Substitutions in a nanobody designed against a KTSC domain-containing protein

The target was a KTSC domain-containing protein, or possibly one domain of it, with the sequence: MTLSSREIAAVDYDPNALRLEVELRKGGVYEILGVPETIYQTLITSQSPGTYYHLHIRKGGYRMTRLR

The site considered here spanned helix, strand and loop, and mixed charged side chains, mostly basic, with aromatic and aliphatic ones. The binder was a nanobody (VHH) with the starting sequence: QVQLVESGGGMVQPGGSLRLSCAASGFTFSEYYMSWVRRAPGKGPEWVSDIDPDGGNTWYADSVKGRFTISRDNAKNTLYLQMNSLKPEDTALYYCAREDDDYGPGYSHWGQGTQVTVSS

A model of the two together, with the target as the first chain:
């Protein structure tokens, strides 16, 4: 799913695994674990998804791993 | 090996301005998100601002938005924080921090800090 954001190009979410995948416009694809579905839904409906991602997900204490 | 050295702190009156600098060495500065974090007397650390590796994206805490500007000069391995319209509540020890995104976002390295005191 593509987003209108200065930071984020695309997101993908698996609600069974609570796994968010994020592709950054500057490069890099990240796996983020333990993300509740409510956080994902807020991200994709945000008026500023890049800001929401940065403040609440990147800074949110979830385990992140760079995939590529 | 990784070294971050903050400078530019001082005493200013409310409404004044300061520019903080952070000299980085021992790593490829241009590859990292960088942060300013502050610690006011008797309080824990408070995130202030982030900047992405090439400086194209910046983020601010609500308490400083519109007053502070983070920037970087990757040719000089230097991070900056321009602080305008300073308030007494901005009084704190300001740290430059490198974000480490192995095993999750967090500060793997930070400096000794530079003191900012806003008082009439």
């Amino acid at each position: 799913m593509t987003l209108s954001s200065r930071e984020i190009a695309a997101v993908d979410y698996d609600p069974n695994a609570l796994r968010l995948e994020v592709e950054l416009r500057k490069g890099g694809v990240y796996e983020i674990l333990g993300v509740p579905e409510t956080i994902y839904q807020t991200l994709i409906t945000s008026q500023s998804p890049g800001t929401y991602y940065h403040l609440h997900i990147r800074k949110g204490g979830y385990r992140m791993t760079r995939l590529r | 090996q990784v070294q971050l050295v903050e400078s530019g702190g001082g005493m200013v009156q409310p409404g004044g301005s300061l520019r903080l600098s952070c000299a980085a060495s021992g790593f490829t500065f241009s590859e990292y998100y960088m942060s300013w974090v502050r610690r006011a007397p008797g309080k824990g650390p408070e995130w202030v601002s982030d900047i992405d590796p090439d400086g194209g994206n910046t983020w601010y805490a609500d308490s400083v938005k519109g007053r502070f500007t983070i920037s970087r000069d990757n040719a000089k391995n230097t991070l900056y924080l321009q602080m305008n319209s300073l308030k007494p509540e901005d009084t704190a020890l300001y740290y430059c921090a490198r974000e480490d995104d192995d095993y999750g976002p967090g500060y793997s390295h930070w400096g000794q800090g530079t003191q900012v005191t806003v008082s009439s």

All structures and outcomes were predicted by computation, and none came from binding measurements. Residues were numbered sequentially along each chain, not by an antibody scheme. Every substitution was in the binder, and each design was built from and compared with the best one so far, termed the reference.

1. The first design combined p.Ser35Phe in CDR1 with p.Asp101Trp in CDR3. The starting nanobody had no reliable placement on the target, so neither original residue had assignable contacts. The design ranked lower and was discarded. Two large aromatic side chains left the placement uncertain, and no contacts were available to explain the decline.

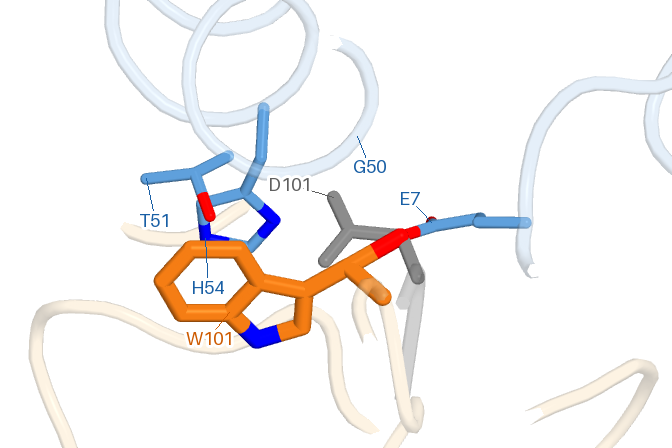
Binder p.Asp101Trp in superposed models, with the old side chain in gray, the new one in orange, and target Glu7, Gly50, Thr51 and His54 in blue. Dashes in these pictures mark polar contacts in a single prediction; the description keeps to bonds found in a majority of the models.

2. Substitutions p.Asp50Ile in CDR2 and p.Gly104Arg in CDR3 replaced an acid and a flexible glycine, neither with known partners. The result was a poorer predicted binder than the starting sequence. Its pose remained unresolved. The shift toward positive charge may have suited the basic site badly.

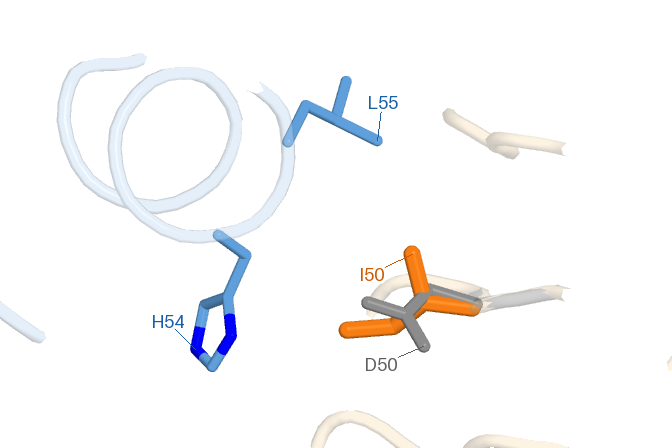
Binder p.Asp50Ile in superposed models, with target His54 and Leu55.

3. The single substitution p.Trp59Met exchanged a CDR2 indole, whose contacts were undefined, for a slimmer, flexible side chain. This design ranked worse. No dependable pose emerged, so any advantage of the broad aromatic ring could only be inferred.

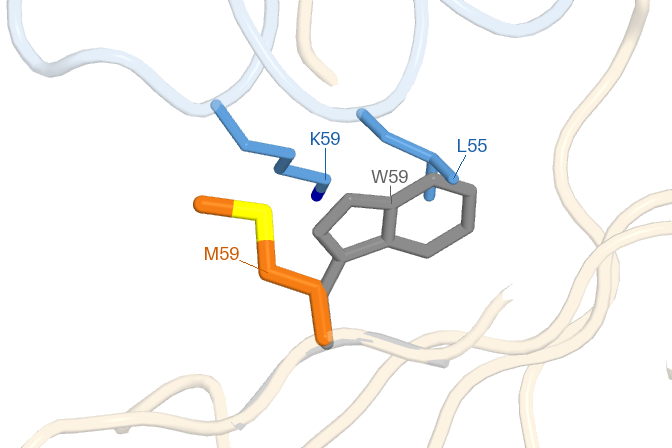
Binder p.Trp59Met in superposed models, with target Leu55 and Lys59.

4. Next, p.Asn57Gly in CDR2 was paired with p.Gly106Arg in CDR3, again at positions without established contacts. The ranking was essentially unchanged, and the starting sequence stayed the reference. The nanobody still lacked a defined placement. Both substitutions may have been harmless, or their effects may have cancelled.

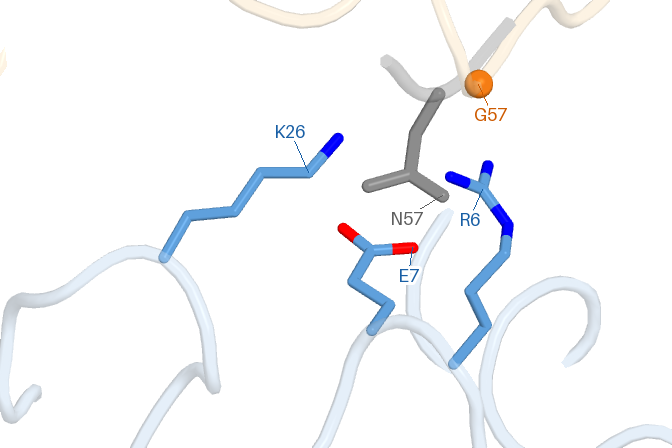
Binder p.Asn57Gly with target Arg6, Glu7 and Lys26.

5. Here p.Trp59His shrank the CDR2 ring and p.Pro105Met removed a backbone constraint from CDR3; what the original residues touched was unknown. The pair was predicted to be harmful. With the complex still uncertain, the loss could not be traced to either position.

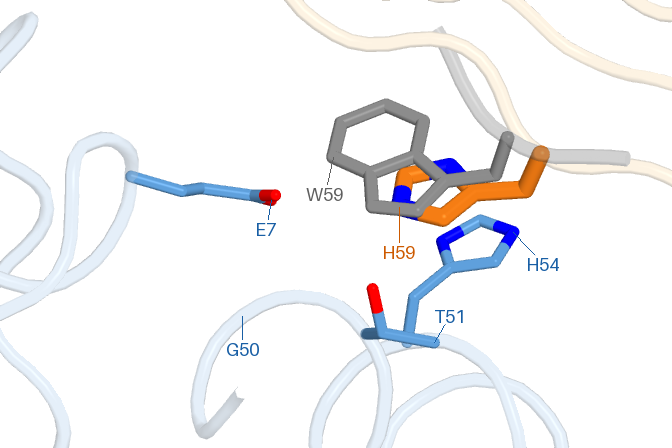
Binder p.Trp59His with target Glu7, Gly50, Thr51 and His54.

6. Substitution p.Tyr33Ala removed a CDR1 phenol, while p.Gly104Leu added hydrophobic bulk to CDR3. Neither old residue had identifiable partners. The design ranked lower than the starting sequence and gave no trustworthy interface from which to read a cause.

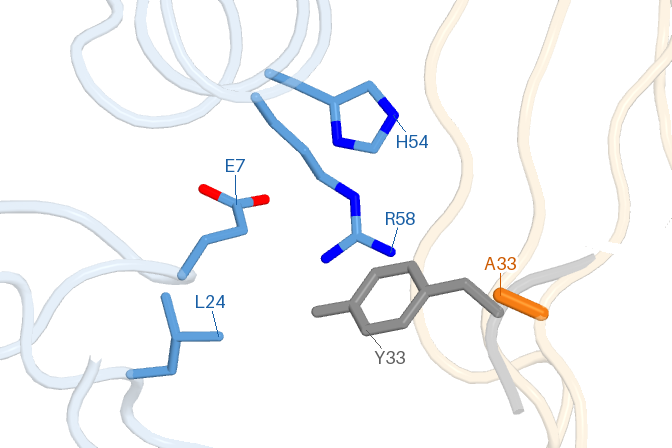
Binder p.Tyr33Ala with target Glu7, Leu24, His54 and Arg58.

7. In CDR2, p.Asp52Leu replaced an acid of undetermined contacts with a nonpolar side chain of similar shape. This design was a far better predicted binder and became the reference. The nanobody now adopted a well-defined pose, in which Leu52 lay against target Arg6 and Glu7. Leucine probably fitted the aliphatic portions of these side chains, whereas aspartate may have been repelled by target Glu7 or been costly to remove from water.

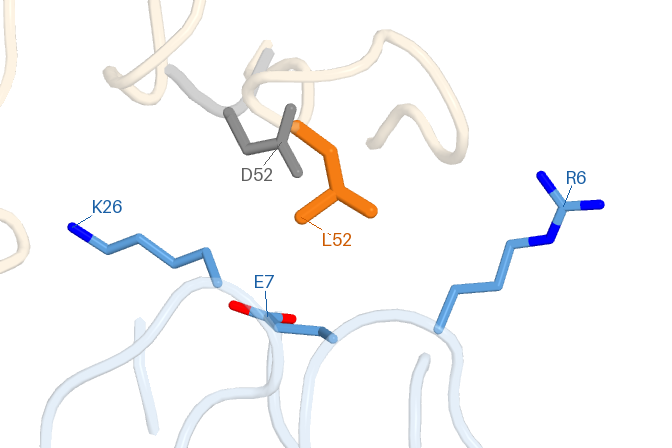
Binder p.Asp52Leu with target Arg6, Glu7 and Lys26.

8. Substitutions p.Trp59Gln and p.Pro105Ser introduced two polar residues. In the reference, binder Trp59 rested on target Glu7, His54 and Leu55, and binder Pro105 on target Arg58 and Met64. The design ranked far worse, and its pose was no longer reliable. Loss of nonpolar surface at either patch was a plausible cause, although the two effects were not separated.

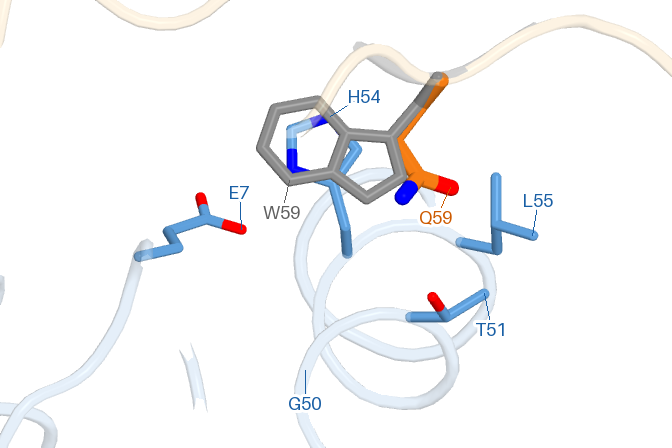
Binder p.Trp59Gln in superposed models, with target Glu7, His54 and Leu55.

9. This design carried p.Gly56Arg in CDR2 and p.Pro105Leu. The glycine backbone had hydrogen-bonded to target Arg6, and the proline had contacted target Arg58 and Met64. It was predicted to bind far worse and could not be placed with confidence. An arginine near target Arg6 may have caused repulsion or crowding, and leucine may have failed to preserve the loop shape set by proline.

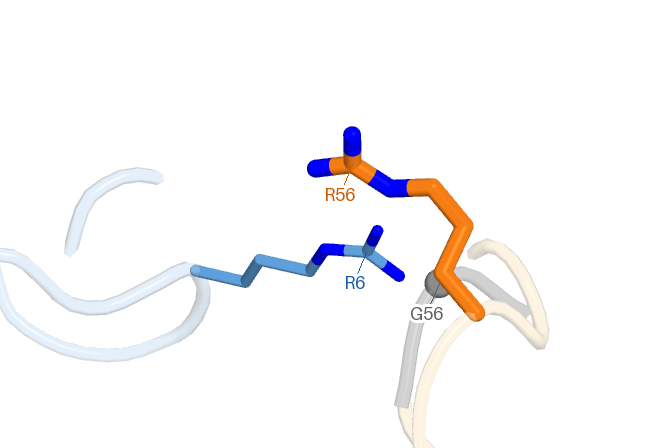
Binder p.Gly56Arg with target Arg6.

10. Within CDR3, p.Glu99Tyr accompanied p.Pro105Glu. Binder Glu99 had formed a salt bridge with target Arg58, which the proline also touched, along with target Met64. The design ranked far lower, leaving design 7 as the reference. No defined pose survived. The new glutamate apparently did not make up for the one removed, although loss of the proline alone might have been responsible.

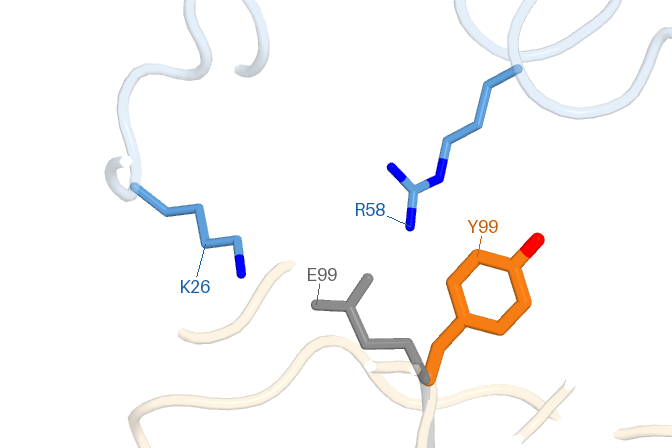
Binder p.Glu99Tyr in superposed models, with target Lys26 and Arg58.

11. Substitutions p.Asn57Ser and p.Asp101Pro were made together. The asparagine had no persistent target contact, while the aspartate backbone hydrogen-bonded to target Tyr30. The design ranked higher, and both substitutions were carried forward. Binder Ser57 grazed target Arg6 and binder Pro101 kept the backbone bond, although binder Pro105 lost its close packing against target Arg58. These contacts did not clearly explain the gain; proline may have steadied CDR3 where the interaction required only backbone.

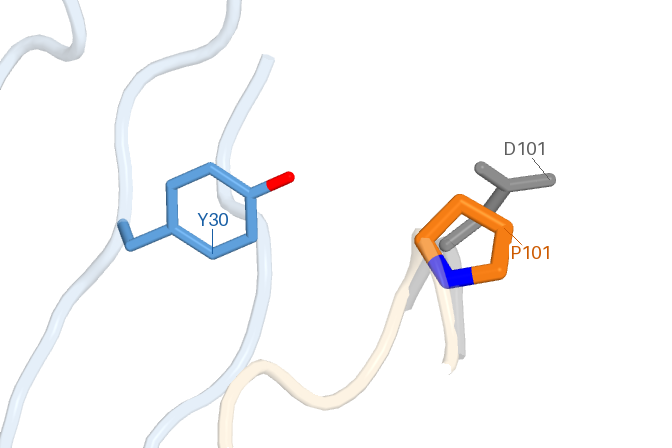
Binder p.Asp101Pro with target Tyr30.

12. The next design joined p.Pro53Glu in CDR2 to p.Gly104Ser. The proline had leaned on target Lys26, and the glycine backbone had hydrogen-bonded to target Arg58. This was a far poorer predicted binder, and its placement became uncertain. Any attraction between glutamate and target Lys26 was presumably outweighed by altered geometry in one or both loops.

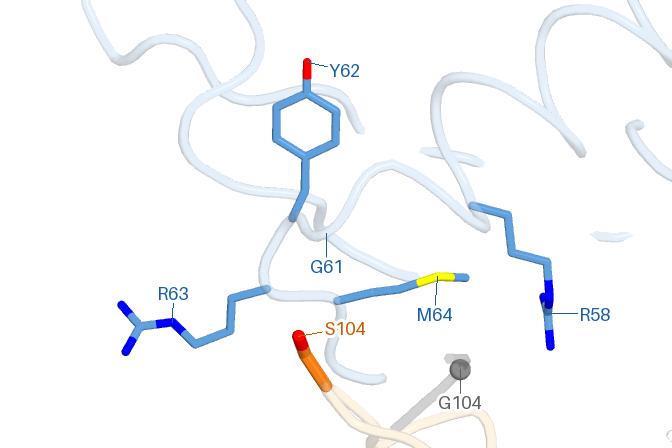
Binder p.Gly104Ser in superposed models, with target Arg58, Tyr62, Arg63 and Met64.

13. Two CDR3 glycines were replaced through p.Gly104Pro and p.Gly106Arg. The first had made the backbone bond to target Arg58, and the second had no lasting contact. The design ranked far better and became the reference. Binder Pro104 nestled against target Tyr30, Arg58 and Met64, while binder Arg106 found no stable partner. Added packing and rigidity made proline the likelier contributor, consistent with the neutral result of design 4, which also contained p.Gly106Arg. Neither substitution was tested alone, however.

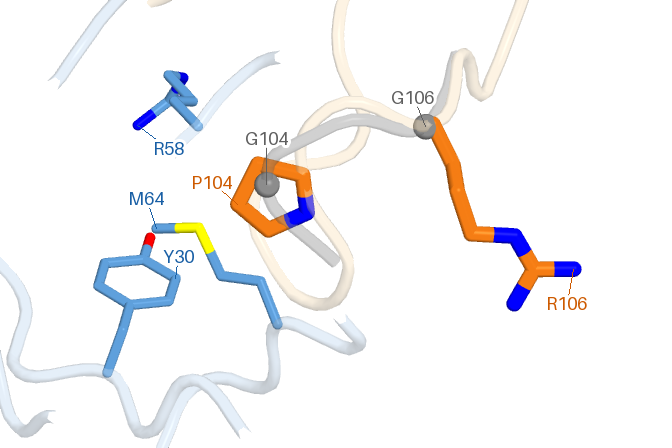
Binder p.Gly104Pro and p.Gly106Arg with target Tyr30, Arg58 and Met64.

14. Substitution p.Tyr33Phe was combined with p.Pro104Ser. The tyrosine had hydrogen-bonded to target Glu7 and lain against target Glu7, His54 and Arg58; the proline had covered target Tyr30, Arg58 and Met64. The pair was predicted to be very harmful, and no dependable pose remained. Phenylalanine lacked the hydrogen-bonding hydroxyl and serine lacked the rigid nonpolar ring, so either loss could have accounted for the result.

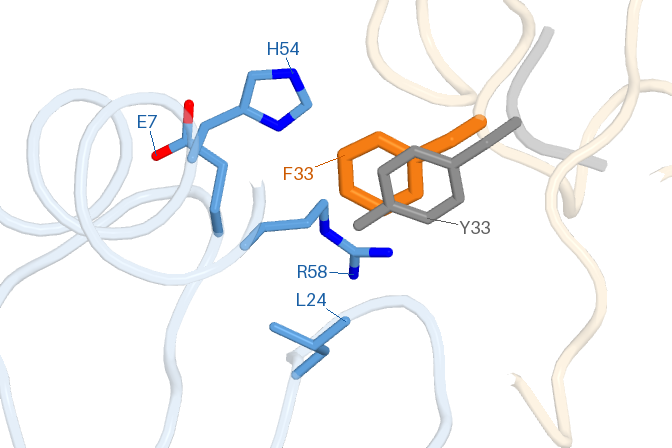
Binder p.Tyr33Phe with target Glu7, Leu24, His54 and Arg58.

15. The lone substitution p.Pro105Ile altered a residue that, in the reference, only brushed target Arg58 and Lys59. The design ranked far worse. Isoleucine made glancing contacts with target Arg58, Tyr62, Arg63 and Met64. Since proline had touched the target so lightly, its value probably lay in shaping CDR3, an interpretation consistent with the earlier designs that replaced it.

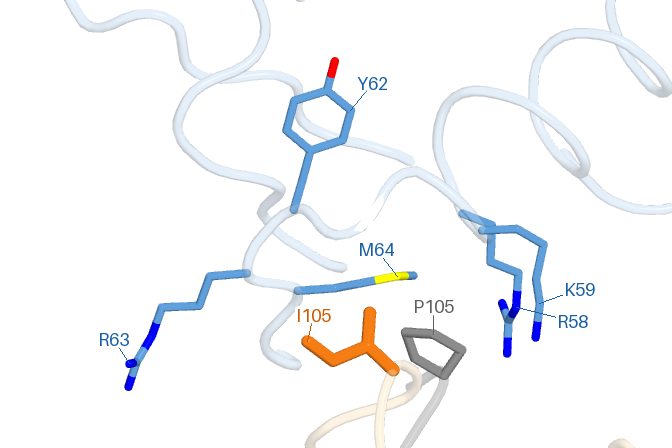
Binder p.Pro105Ile with target Arg58, Lys59, Tyr62, Arg63 and Met64.

16. In this design p.Tyr103Phe accompanied p.Pro105Trp. The CDR3 tyrosine had rested on target Thr65, and the proline had skimmed target Arg58 and Lys59. It was predicted to bind far worse. Binder Phe103 retained the contact with target Thr65, while binder Trp105 packed against target Arg63 and Met64 and hydrogen-bonded to the latter's backbone. Elsewhere, binder Asp50 gained packing with target Lys59, but binder Pro104 lost its packing with target Arg58. The new contacts may have come at the expense of loop shape, though a cost from the missing hydroxyl was not excluded.

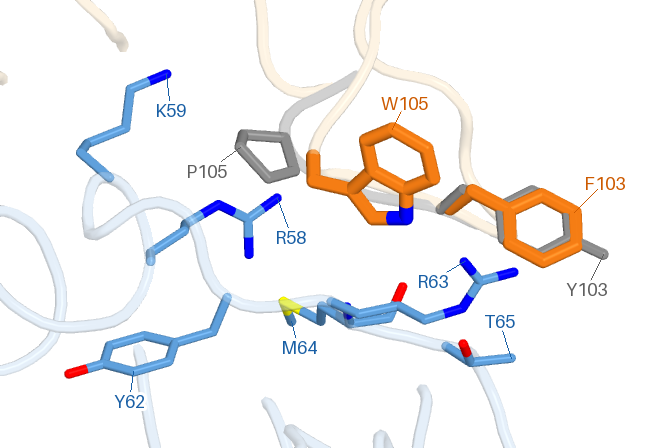
Binder p.Pro105Trp and p.Tyr103Phe with target Arg58, Lys59, Arg63, Met64 and Thr65.

Design 13 was the best overall, ranking far above the starting nanobody, with a confidently predicted interface. It carried p.Asp52Leu, p.Asn57Ser, p.Asp101Pro, p.Gly104Pro and p.Gly106Arg in the sequence: QVQLVESGGGMVQPGGSLRLSCAASGFTFSEYYMSWVRRAPGKGPEWVSDILPDGGSTWYADSVKGRFTISRDNAKNTLYLQMNSLKPEDTALYYCAREDPDYPPRYSHWGQGTQVTVSS

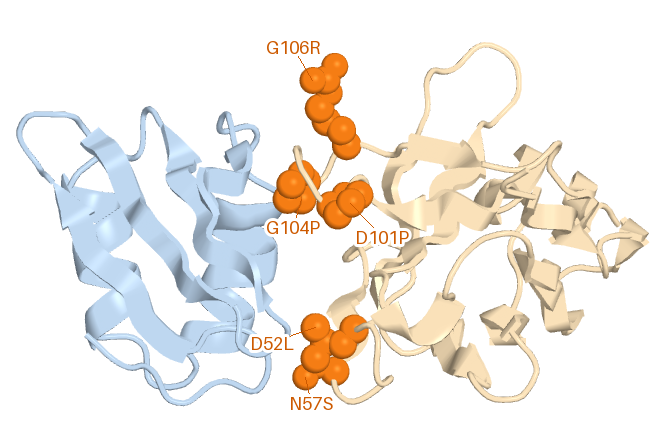
The whole final complex, with the target in pale blue, the binder in pale orange and side chains differing from the start as orange spheres.

The predictions favored a binder that laid nonpolar surfaces against the target's side chains and met its basic residues with acids. Binder Leu52, the only individually isolated gain, covered target Arg6 and Glu7. Among the binder's aromatics, Tyr33 hydrogen-bonded to target Glu7, Trp59 spanned target Glu7, His54 and Leu55, and framework Trp47 met target Leu55 and Lys59. Binder Asp50, Asp54 and Glu99 formed salt bridges with target Lys59, Lys26 and Arg58, respectively. Binder Trp47 and Asp54 were never varied, so their importance was inferred from contacts alone.

In CDR3, the predictions favored prolines at 101, 104 and 105, with Pro104 against target Tyr30, Arg58 and Met64 and the ring of binder Tyr103 on target Thr65. The backbones of binder Gly56, Pro101 and Asp102 hydrogen-bonded to target Arg6, Tyr30 and Arg66, respectively. The clearest features to avoid in the binder were aspartate at 52 and replacement of Trp59 or Pro105, even when a replacement added contacts. On the weaker evidence of paired substitutions, the predictions also disfavored serine at 104 and the loss of binder Tyr33, Asp50, Pro53, Gly56 or Glu99.